# A minibinder for Coemansia dynein regulatory complex subunit 6

## The starting interface

The starting design is a 68-residue helical minibinder against dynein regulatory complex subunit 6 from Coemansia, whose sequence here may cover only one domain.

Target: MSQLLNPCVNLKVLDMNLCGNMRSSELASLFTHNLQMCKSLEYLDICETPFSVHSMATALMIMPELQYLDISDTEADDELLFVISNCNTNLKYISLTRCINVSDAGIELLVEKCKQLETISISDCPYIDNHAFIEEHNIRIEVEGEDGFESLSDD

Starting design: MSIEFDIDNDEPSDEDLEEAKEVRKQLPSIYGNKDIESVVDLLKALYYLAKGDDEKHDKAYKRLMARQ

Co-folded model of the target and the binder:
Amino acid sequence: MSQLLNPCVNLKVLDMNLCGNMRSSELASLFTHNLQMCKSLEYLDICETPFSVHSMATALMIMPELQYLDISDTEADDELLFVISNCNTNLKYISLTRCINVSDAGIELLVEKCKQLETISISDCPYIDNHAFIEEHNIRIEVEGEDGFESLSDD
Amino acid sequence: MSIEFDIDNDEPSDEDLEEAKEVRKQLPSIYGNKDIESVVDLLKALYYLAKGDDEKHDKAYKRLMARQ
């Protein structure tokens, strides 16, 4: 049994891109020894990390208050989206940009179960085709880079 | 009394059960309605994730997902 060895302040934001010197086991230990922090966490950015799907899923299962999740450029797949759809239902934003292993099936679960979802980023997801289904749920699709602007009336 | 989990043992100890009850109490929106054995499997997955033991973590995770 792990014990809480370090009572944490009530953190709401964690950005792993700023924690580039930590090993995977150190990050996992932070989450498992700090249940109080995880249950109140609202913002998580683990993009471009090498965490396995099972590791990400296990951590996300104890973050019920999460509102912002960036898992771009990870091994995320439809199994992870199933976990997110059941455990992280307060999400307002998720980025799956360049997650080549997600498909319309995972997106459909996510969109139907995460009733708070306002924006999704899915640039360069080759197996996600059904944008209409997403937009029918009043979710804005954010596109990285270009097509986020519109063309002006000149053409 | 901190006890190491044995991934090959399906029967939780009394201490595992008490920890699982505490997790249900602290995370009621996800685990309030889950059976206690599922929460014990979550604890095993979290334990091996923290230890960095990828093989045992994967086994614990798969047992957790099989109960879903």
């Amino acid at each position: 049994m792990s014990q809480l060895l370090n009572p944490c302040v009530n953190l709401k934001v964690l950005d792993m891109n700023l924690c580039g010197n930590m090993r995977s086991s150190e990050l996992a230990s932070l989450f498992t020894h700090n249940l109080q922090m995880c249950k109140s966490l609202e913002y998580l950015d683990i993009c471009e990390t090498p965490f396995s799907v099972h590791s990400m899923a296990t951590a996300l299962m104890i973050m019920p208050e999460l509102q912002y999740l960036d898992i771009s450029d990870t091994e995320a797949d439809d199994e992870l989206l199933f976990v997110i759809s059941n455990c992280n239902t307060n999400l307002k934003y998720i980025s799956l940009t360049r997650c080549i292993n997600v498909s319309d099936a995972g997106i459909e679960l996510l969109v139907e179960k995460c009733k708070q979802l306002e924006t999704i980023s899915i640039s360069d997801c080759p197996y996600i085709d059904n944008h209409a289904f997403i937009e029918e749920h009043n979710i804005r699709i954010e596109v990285e880079g270009e097509d986020g602007f519109e063309s002006l009336s000149d053409d | 009394m901190s006890i190491e989990f044995d991934i090959d043992n399906d029967e939780p100890s009394d201490e595992d059960l008490e920890e699982a009850k505490e997790v249900r109490k602290q995370l009621p929106s996800i685990y309030g309605n889950k059976d206690i054995e599922s929460v014990v499997d979550l604890l095993k997955a979290l334990y091996y994730l923290a230890k960095g033991d990828d093989e045992k973590h994967d086994k614990a995770y798969k047992r957790l997902m099989a109960r879903q």

Everything said here about structures and binding comes from computational prediction, not measurement.

The binder lies against a mostly helical surface. Its helix 3 sets L42, L46, L49 and A50 on a patch formed by target A28, S29, T32, S55, T58, M61 and I62. On one side, binder Q26, L27 and I30 reach the area around target L35, K39 and P64, while binder Y31 hydrogen-bonds to the backbone of target M61. On the other, helix 4 hydrogen-bonds to target T58, H54 and E79 through H57, D58 and Y61, and rests L64 and M65 on target M61, F82 and V83.

Each trial modifies the parent, meaning the best design so far, and is compared with it. Numbered positions always refer to the binder.

## Helix 3 and its flanks

Trial 1 changes A to K at position 50 and D to E at position 58, giving an equally good predicted binder. The lysine gives up alanine's contacts with target A28 and T32, stays on S29 and hydrogen-bonds to H33. The glutamate keeps the bond to target H54 and adds packing there. Gains and losses may cancel, and the parent stays.

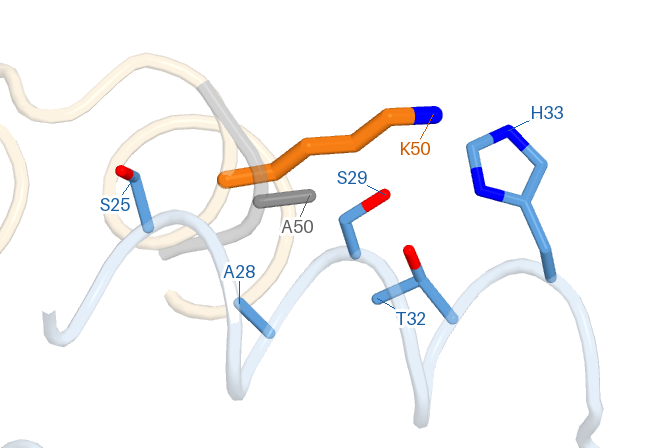
A to K at position 50 near target S29, T32 and H33, with the old side chain gray, the new one orange and target residues blue. Dashes in these pictures mark polar contacts in a single prediction; the description keeps to bonds found in a majority of the models.

Trial 2 combines E to R at position 19, A to W at 45, L to D at 46 and L to E at 49. It is a far poorer predicted binder, with no reliable placement on the target. The parent's L46 covers target T32, T58 and I62, and its L49 covers target A28, S55 and T58. Burying carboxylates there is probably costly, although the bulky tryptophan may also interfere.

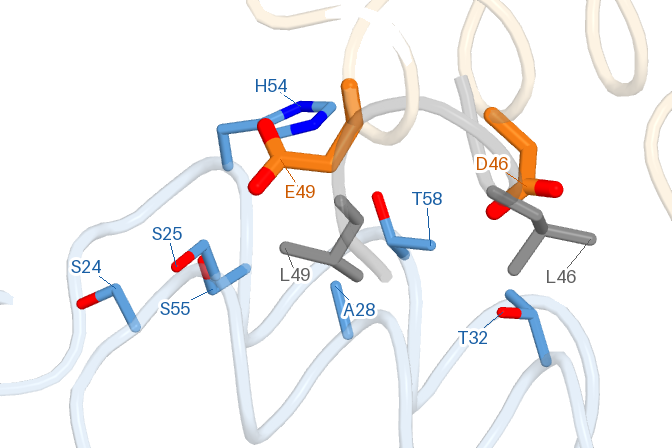
L to E at position 49 and L to D at 46, with target A28, T32, S55 and T58.

Trial 3 makes E to A at position 15 and L to Y at 27, and the result is a far better predicted binder. Position 15 has no steady target contact in either form. The leucine touches target L35, K39, I62 and P64, whereas the tyrosine packs only on L35, and binder I30 gains target I62. These contacts do not readily explain so large a gain. Both replacements enter the parent.

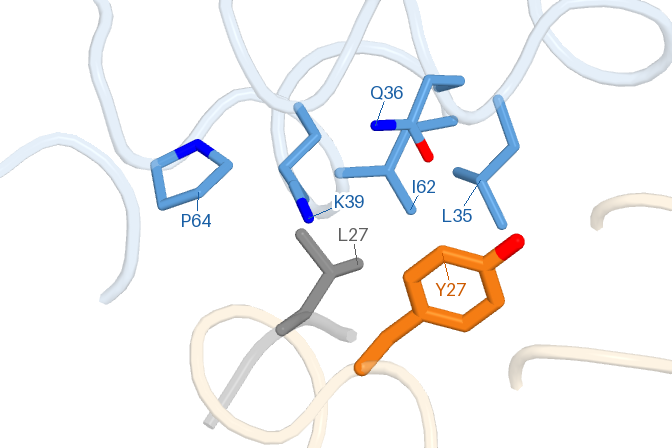
L to Y at position 27, with target L35, Q36, K39, I62 and P64.

In trial 4, H to Y at position 57 and Y to F at 61 produce a far poorer predicted binder whose pose is uncertain. In the parent, H57 hydrogen-bonds to target T58 and Y61 to target E79. Phenylalanine lacks the hydroxyl for the latter bond, and tyrosine may be too long to reproduce the former.

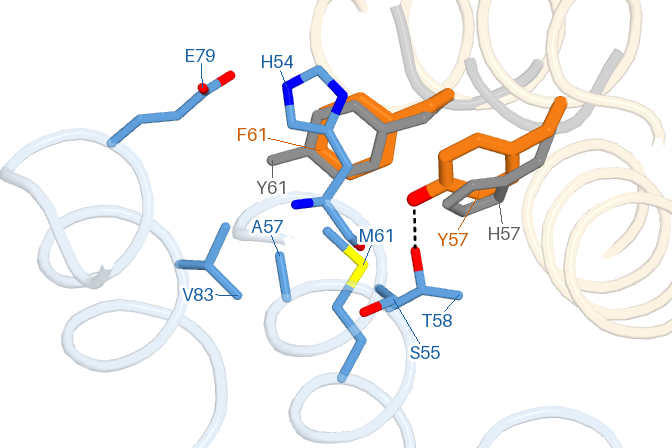
Y to F at position 61 and H to Y at 57, with target H54, T58 and E79.

Trial 5 pairs L to Y at position 49 with A to P at 50. This too is a far poorer predicted binder, and it cannot be docked with confidence. The original residues sit closely on the target around A28, S29 and T32. Proline lacks a backbone NH and could distort helix 3 there, while the tyrosine needs extra room.

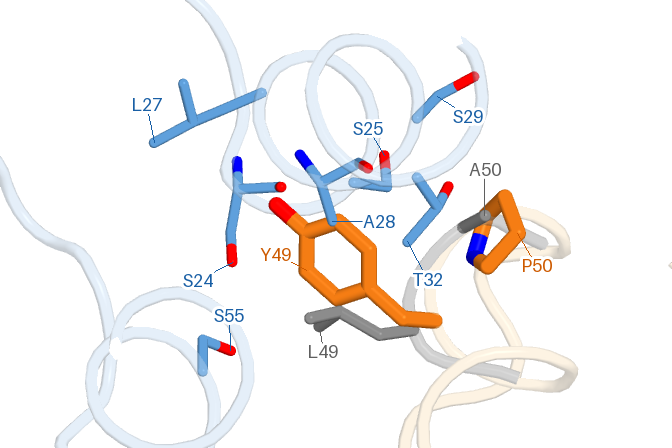
L to Y at position 49 and A to P at 50, laid onto the parent's pose beside target A28, S29 and T32.

Trial 6 brings S to A at position 29, I to V at 30, L to N at 49 and G to A at 52. The variant is a far poorer predicted binder, without a dependable pose. Positions 29 and 52 only graze the target in the parent, so the likelier causes are shortening I30, which lies on target K39, I62 and P64, and making position 49 polar.

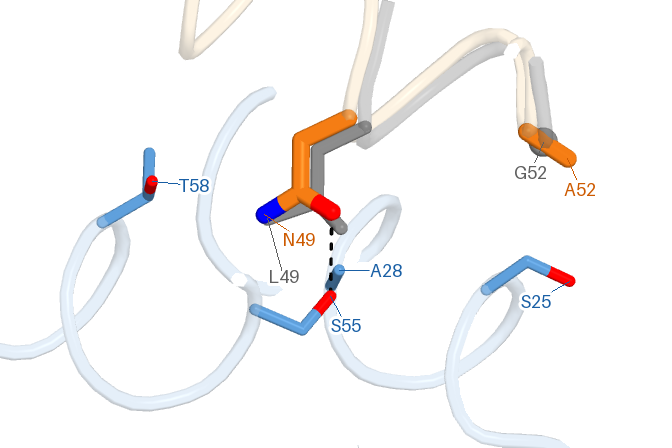
L to N at position 49 and G to A at 52, with target S25, A28, S55 and T58.

With I to F at position 30 and A to N at 50, trial 7 yields a far poorer predicted binder. The asparagine preserves packing on target S29 and T32 and adds hydrogen bonds to S29 and H33. The phenylalanine keeps target P64 but loses K39 and I62, suggesting that a flat ring fits this spot less well than isoleucine.

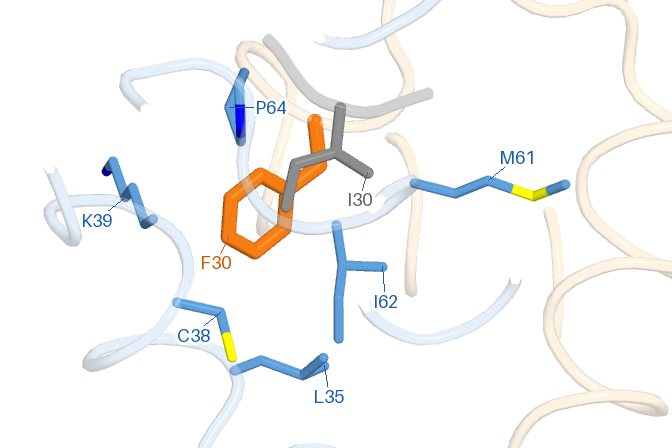
I to F at position 30, with target K39, I62 and P64.

Trial 8, A to V at position 45 and L to V at 46, is a far poorer predicted binder with no settled pose. The parent's A45 just brushes target T58, while its L46 spans target T32, T58 and I62. Valine has less reach than leucine, and adjacent beta-branched residues may also weaken the helix.

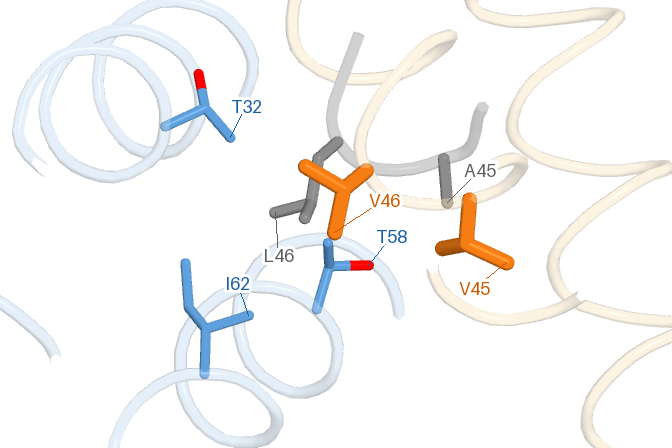
L to V at position 46 and A to V at 45, with target T32, T58 and I62.

## The edges near target S29 and K39

Trial 9 introduces E to V at position 4, V to M at 23 and A to D at 50, making a better predicted binder. Position 4 remains without steady contact, and the methionine lightly touches target L35. The aspartate loses alanine's packing on target T32 but hydrogen-bonds to S29, plausibly a good match for this polar rim. No replacement is isolated, and all three pass into the parent.

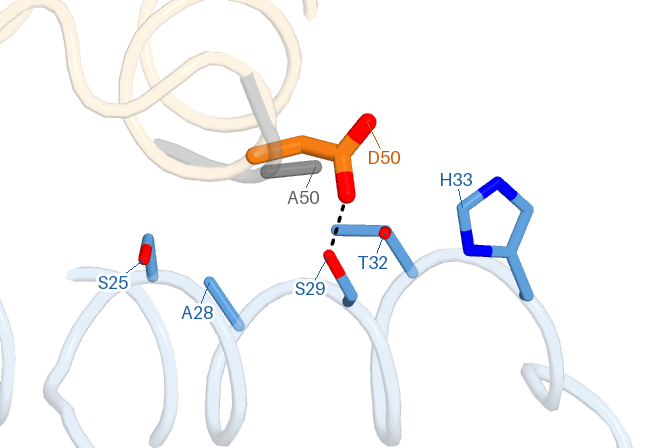
A to D at position 50, with target S29, T32 and H33.

Trial 10 tests I to L at position 30, L to V at 46 and L to A at 49, and is a far poorer predicted binder. The new leucine retains target I62 and P64 but not K39. The valine only skims target T32, T58 and I62, and the alanine hardly reaches A28. Shrinking both helix 3 leucines probably leaves the central patch underpacked.

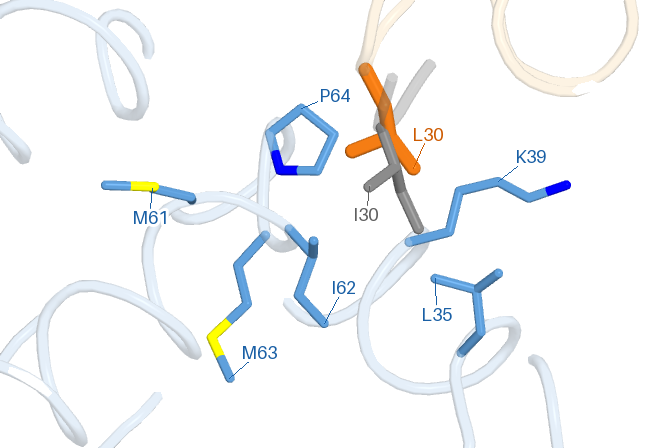
I to L at position 30, with target K39, I62 and P64.

In trial 11, N to A at position 9, D to E at 16, S to E at 29 and Y to F at 31 give a better predicted binder. Positions 9 and 16 make no steady target contact. Where serine only grazed target K39, glutamate packs against it and forms a salt bridge. The phenylalanine packs on target L35, which the parent's tyrosine scarcely touches. Binder Y27 also gains target Q36, binder L49 gains target T32, and binder D50 bonds to target H33 while losing its packing on S29. Charge pairing and nonpolar packing may both help. This variant becomes the parent.

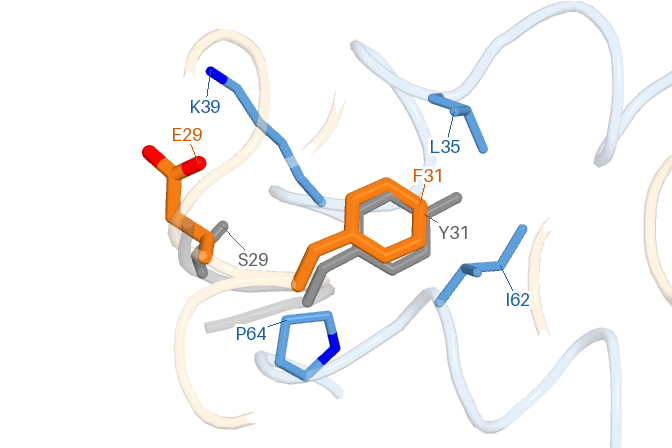
S to E at position 29 and Y to F at 31, with target L35, K39, I62 and P64.

Trial 12 changes Y to N at position 27, E to V at 29, D to M at 58 and M to F at 65. A poorer predicted binder results. The asparagine trades packing on target L35 and Q36 for a hydrogen bond to K39, and the valine touches P64 but cannot form the salt bridge. Position 58 now packs on target H54 without a hydrogen bond, though binder D54 supplies one. The phenylalanine adds target E79 to its F82 and V83 contacts, apparently too little to compensate.

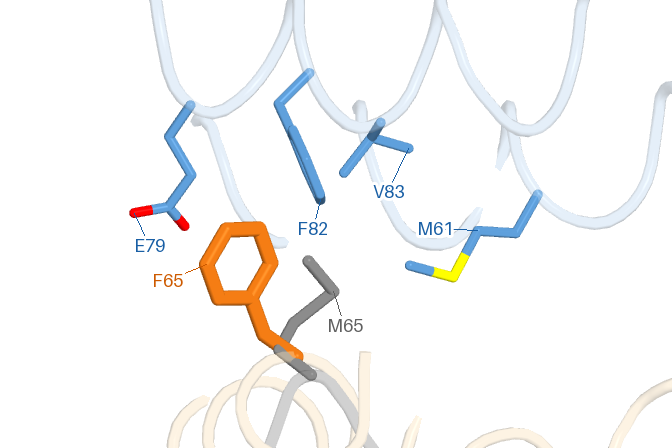
M to F at position 65, with target E79, F82 and V83.

Trial 13 shortens two side chains, E to D at position 29 and L to V at 49, and is a poorer predicted binder. The aspartate still pairs with target K39 but sits near the like charge of target E65. The valine holds target A28 and T32 while losing S55 and T58, and binder I30 and F31 slip off target L35. Length may matter at both positions.

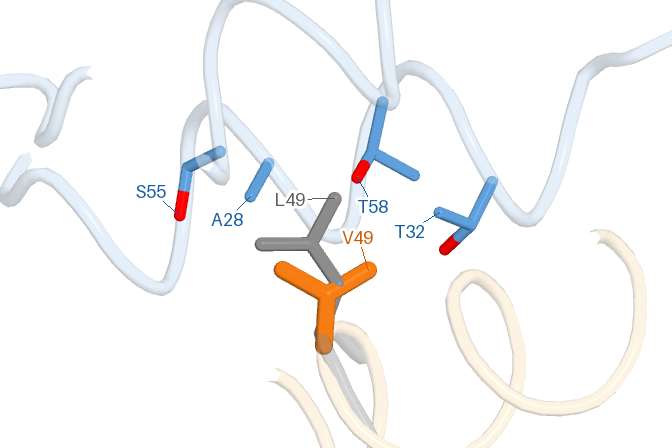
L to V at position 49, with target A28, T32, S55 and T58.

## Contacts around target T58 and M61

Trial 14 combines E to H at position 29, L to N at 42 and Y to T at 61, for a far poorer predicted binder that finds no convincing pose. In the parent, L42 and Y61 both pack on target M61, and Y61 also bonds to target E79. Small polar residues would probably uncover the methionine, and histidine cannot replace glutamate's charge opposite target K39.

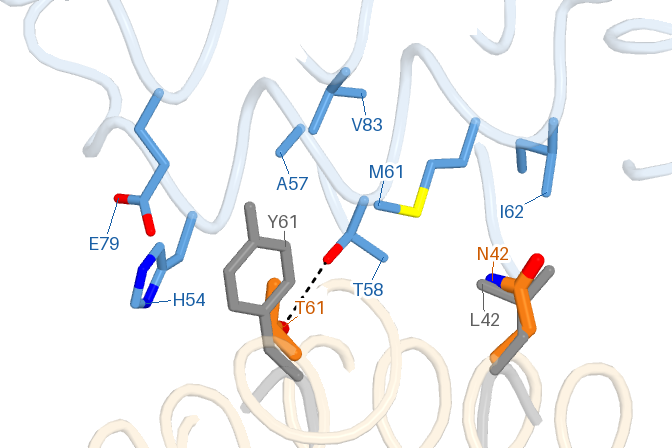
Y to T at position 61 and L to N at 42, with target H54, A57, M61 and E79.

Trial 15 makes Y to E at position 27, E to D at 29 and L to F at 42. It is a far poorer predicted binder, even though both acids form salt bridges with target K39, the glutamate bonds to Q36, and the phenylalanine adds I62 to its M61 contact. Binder F31 loses target L35, and binder Y61 loses target M61. The new ring may displace its neighbours, or the clustered acids may repel each other.

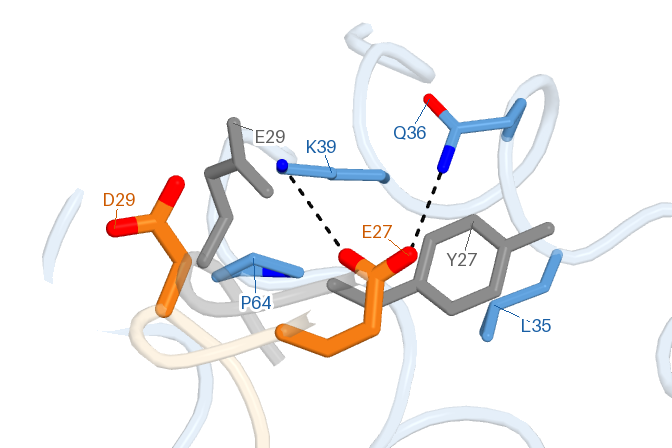
Y to E at position 27 and E to D at 29, with target L35, Q36 and K39.

A set of E to D at position 29, L to A at 46, L to M at 49 and L to M at 64 makes trial 16 a far poorer predicted binder. The alanine loses target I62 and hardly meets T32 or T58, likely leaving a gap. The methionines keep most of the leucines' contacts, though position 49 loses target T32. The aspartate again pairs with target K39 while approaching E65, and binder D50 lets go of target H33.

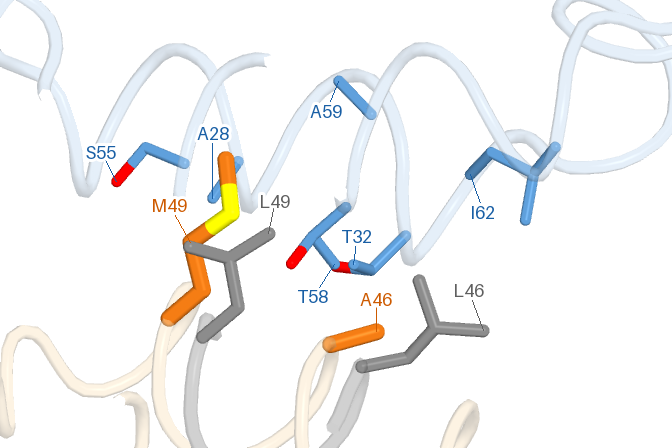
L to M at position 49 and L to A at 46, with target A28, T32, T58 and I62.

Trial 17, with Y to S at position 27, L to T at 49 and H to N at 57, is also a far poorer predicted binder. The serine touches target K39 in place of L35 and Q36, and the threonine keeps only A28. The asparagine loses histidine's bond to target T58 and its packing on H54 and S55. All three smaller residues seem to fall short of the surfaces their predecessors cover.

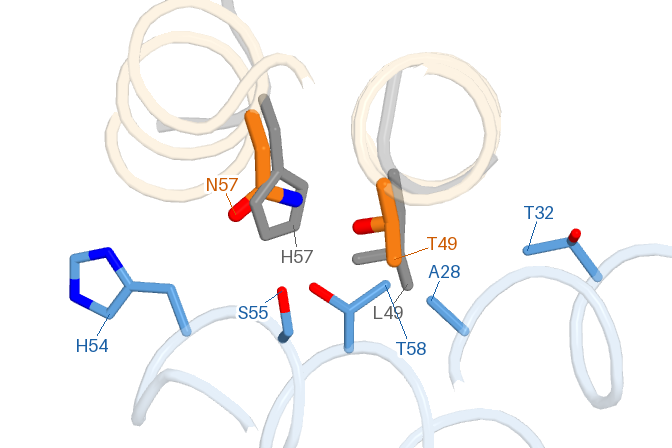
L to T at position 49 and H to N at 57, with target A28, H54, S55 and T58.

Trial 18 uses L to Y at position 49, K to F at 62 and M to L at 65, giving a poorer predicted binder. The tyrosine keeps leucine's contacts, adds target A59 and bonds to the backbone of S55. The phenylalanine packs on target H54, which lysine only grazed, and position 65 swaps target V83 for E79. Binder L46 loses target T58, so the larger neighbour may shift helix 3, but the contacts leave the cause unclear.

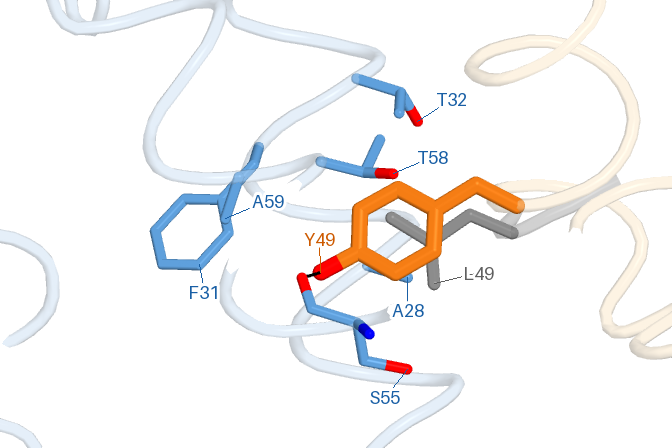
L to Y at position 49, with target A28, T32, S55, T58 and A59.

## The assembled interface

The best design overall comes from trial 11 and also carries the replacements of trials 3 and 9. It is a far better predicted binder than the starting design, with a confidently modelled interface.

Final design: MSIVFDIDADEPSDAELEEAKEMRKQYPEIFGNKDIESVVDLLKALYYLDKGDDEKHDKAYKRLMARQ

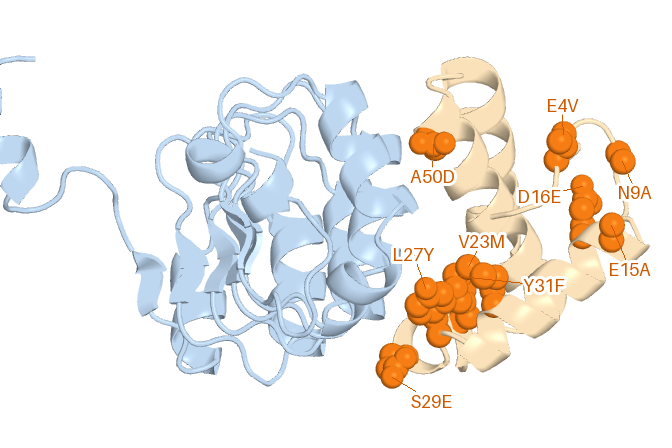
The final complex, with the target pale blue, the binder pale orange and side chains that differ from the start as orange spheres.

## What the target wants

The predictions favor a nonpolar centre, with leucines at positions 46 and 49 covering target A28, T32, S55, T58 and I62. Binder L42, Y61 and L64 cover target M61, and binder M65 lies on target F82 and V83. On helix 4, they favor keeping histidine at 57 and tyrosine at 61 for bonds to target T58 and E79, with an acid at 58 facing target H54.

At the edges, the favored combination is aromatics at 27 and 31 against target L35, isoleucine at 30 by target I62 and P64, glutamate at 29 opposite target K39, and aspartate at 50 bonding to target S29, T32 and H33.

Because replacements come in groups, each preference is an inference. The predictions disfavor small, polar or charged residues at 46 and 49, proline within helix 3, and added contacts that come at the expense of existing nonpolar packing.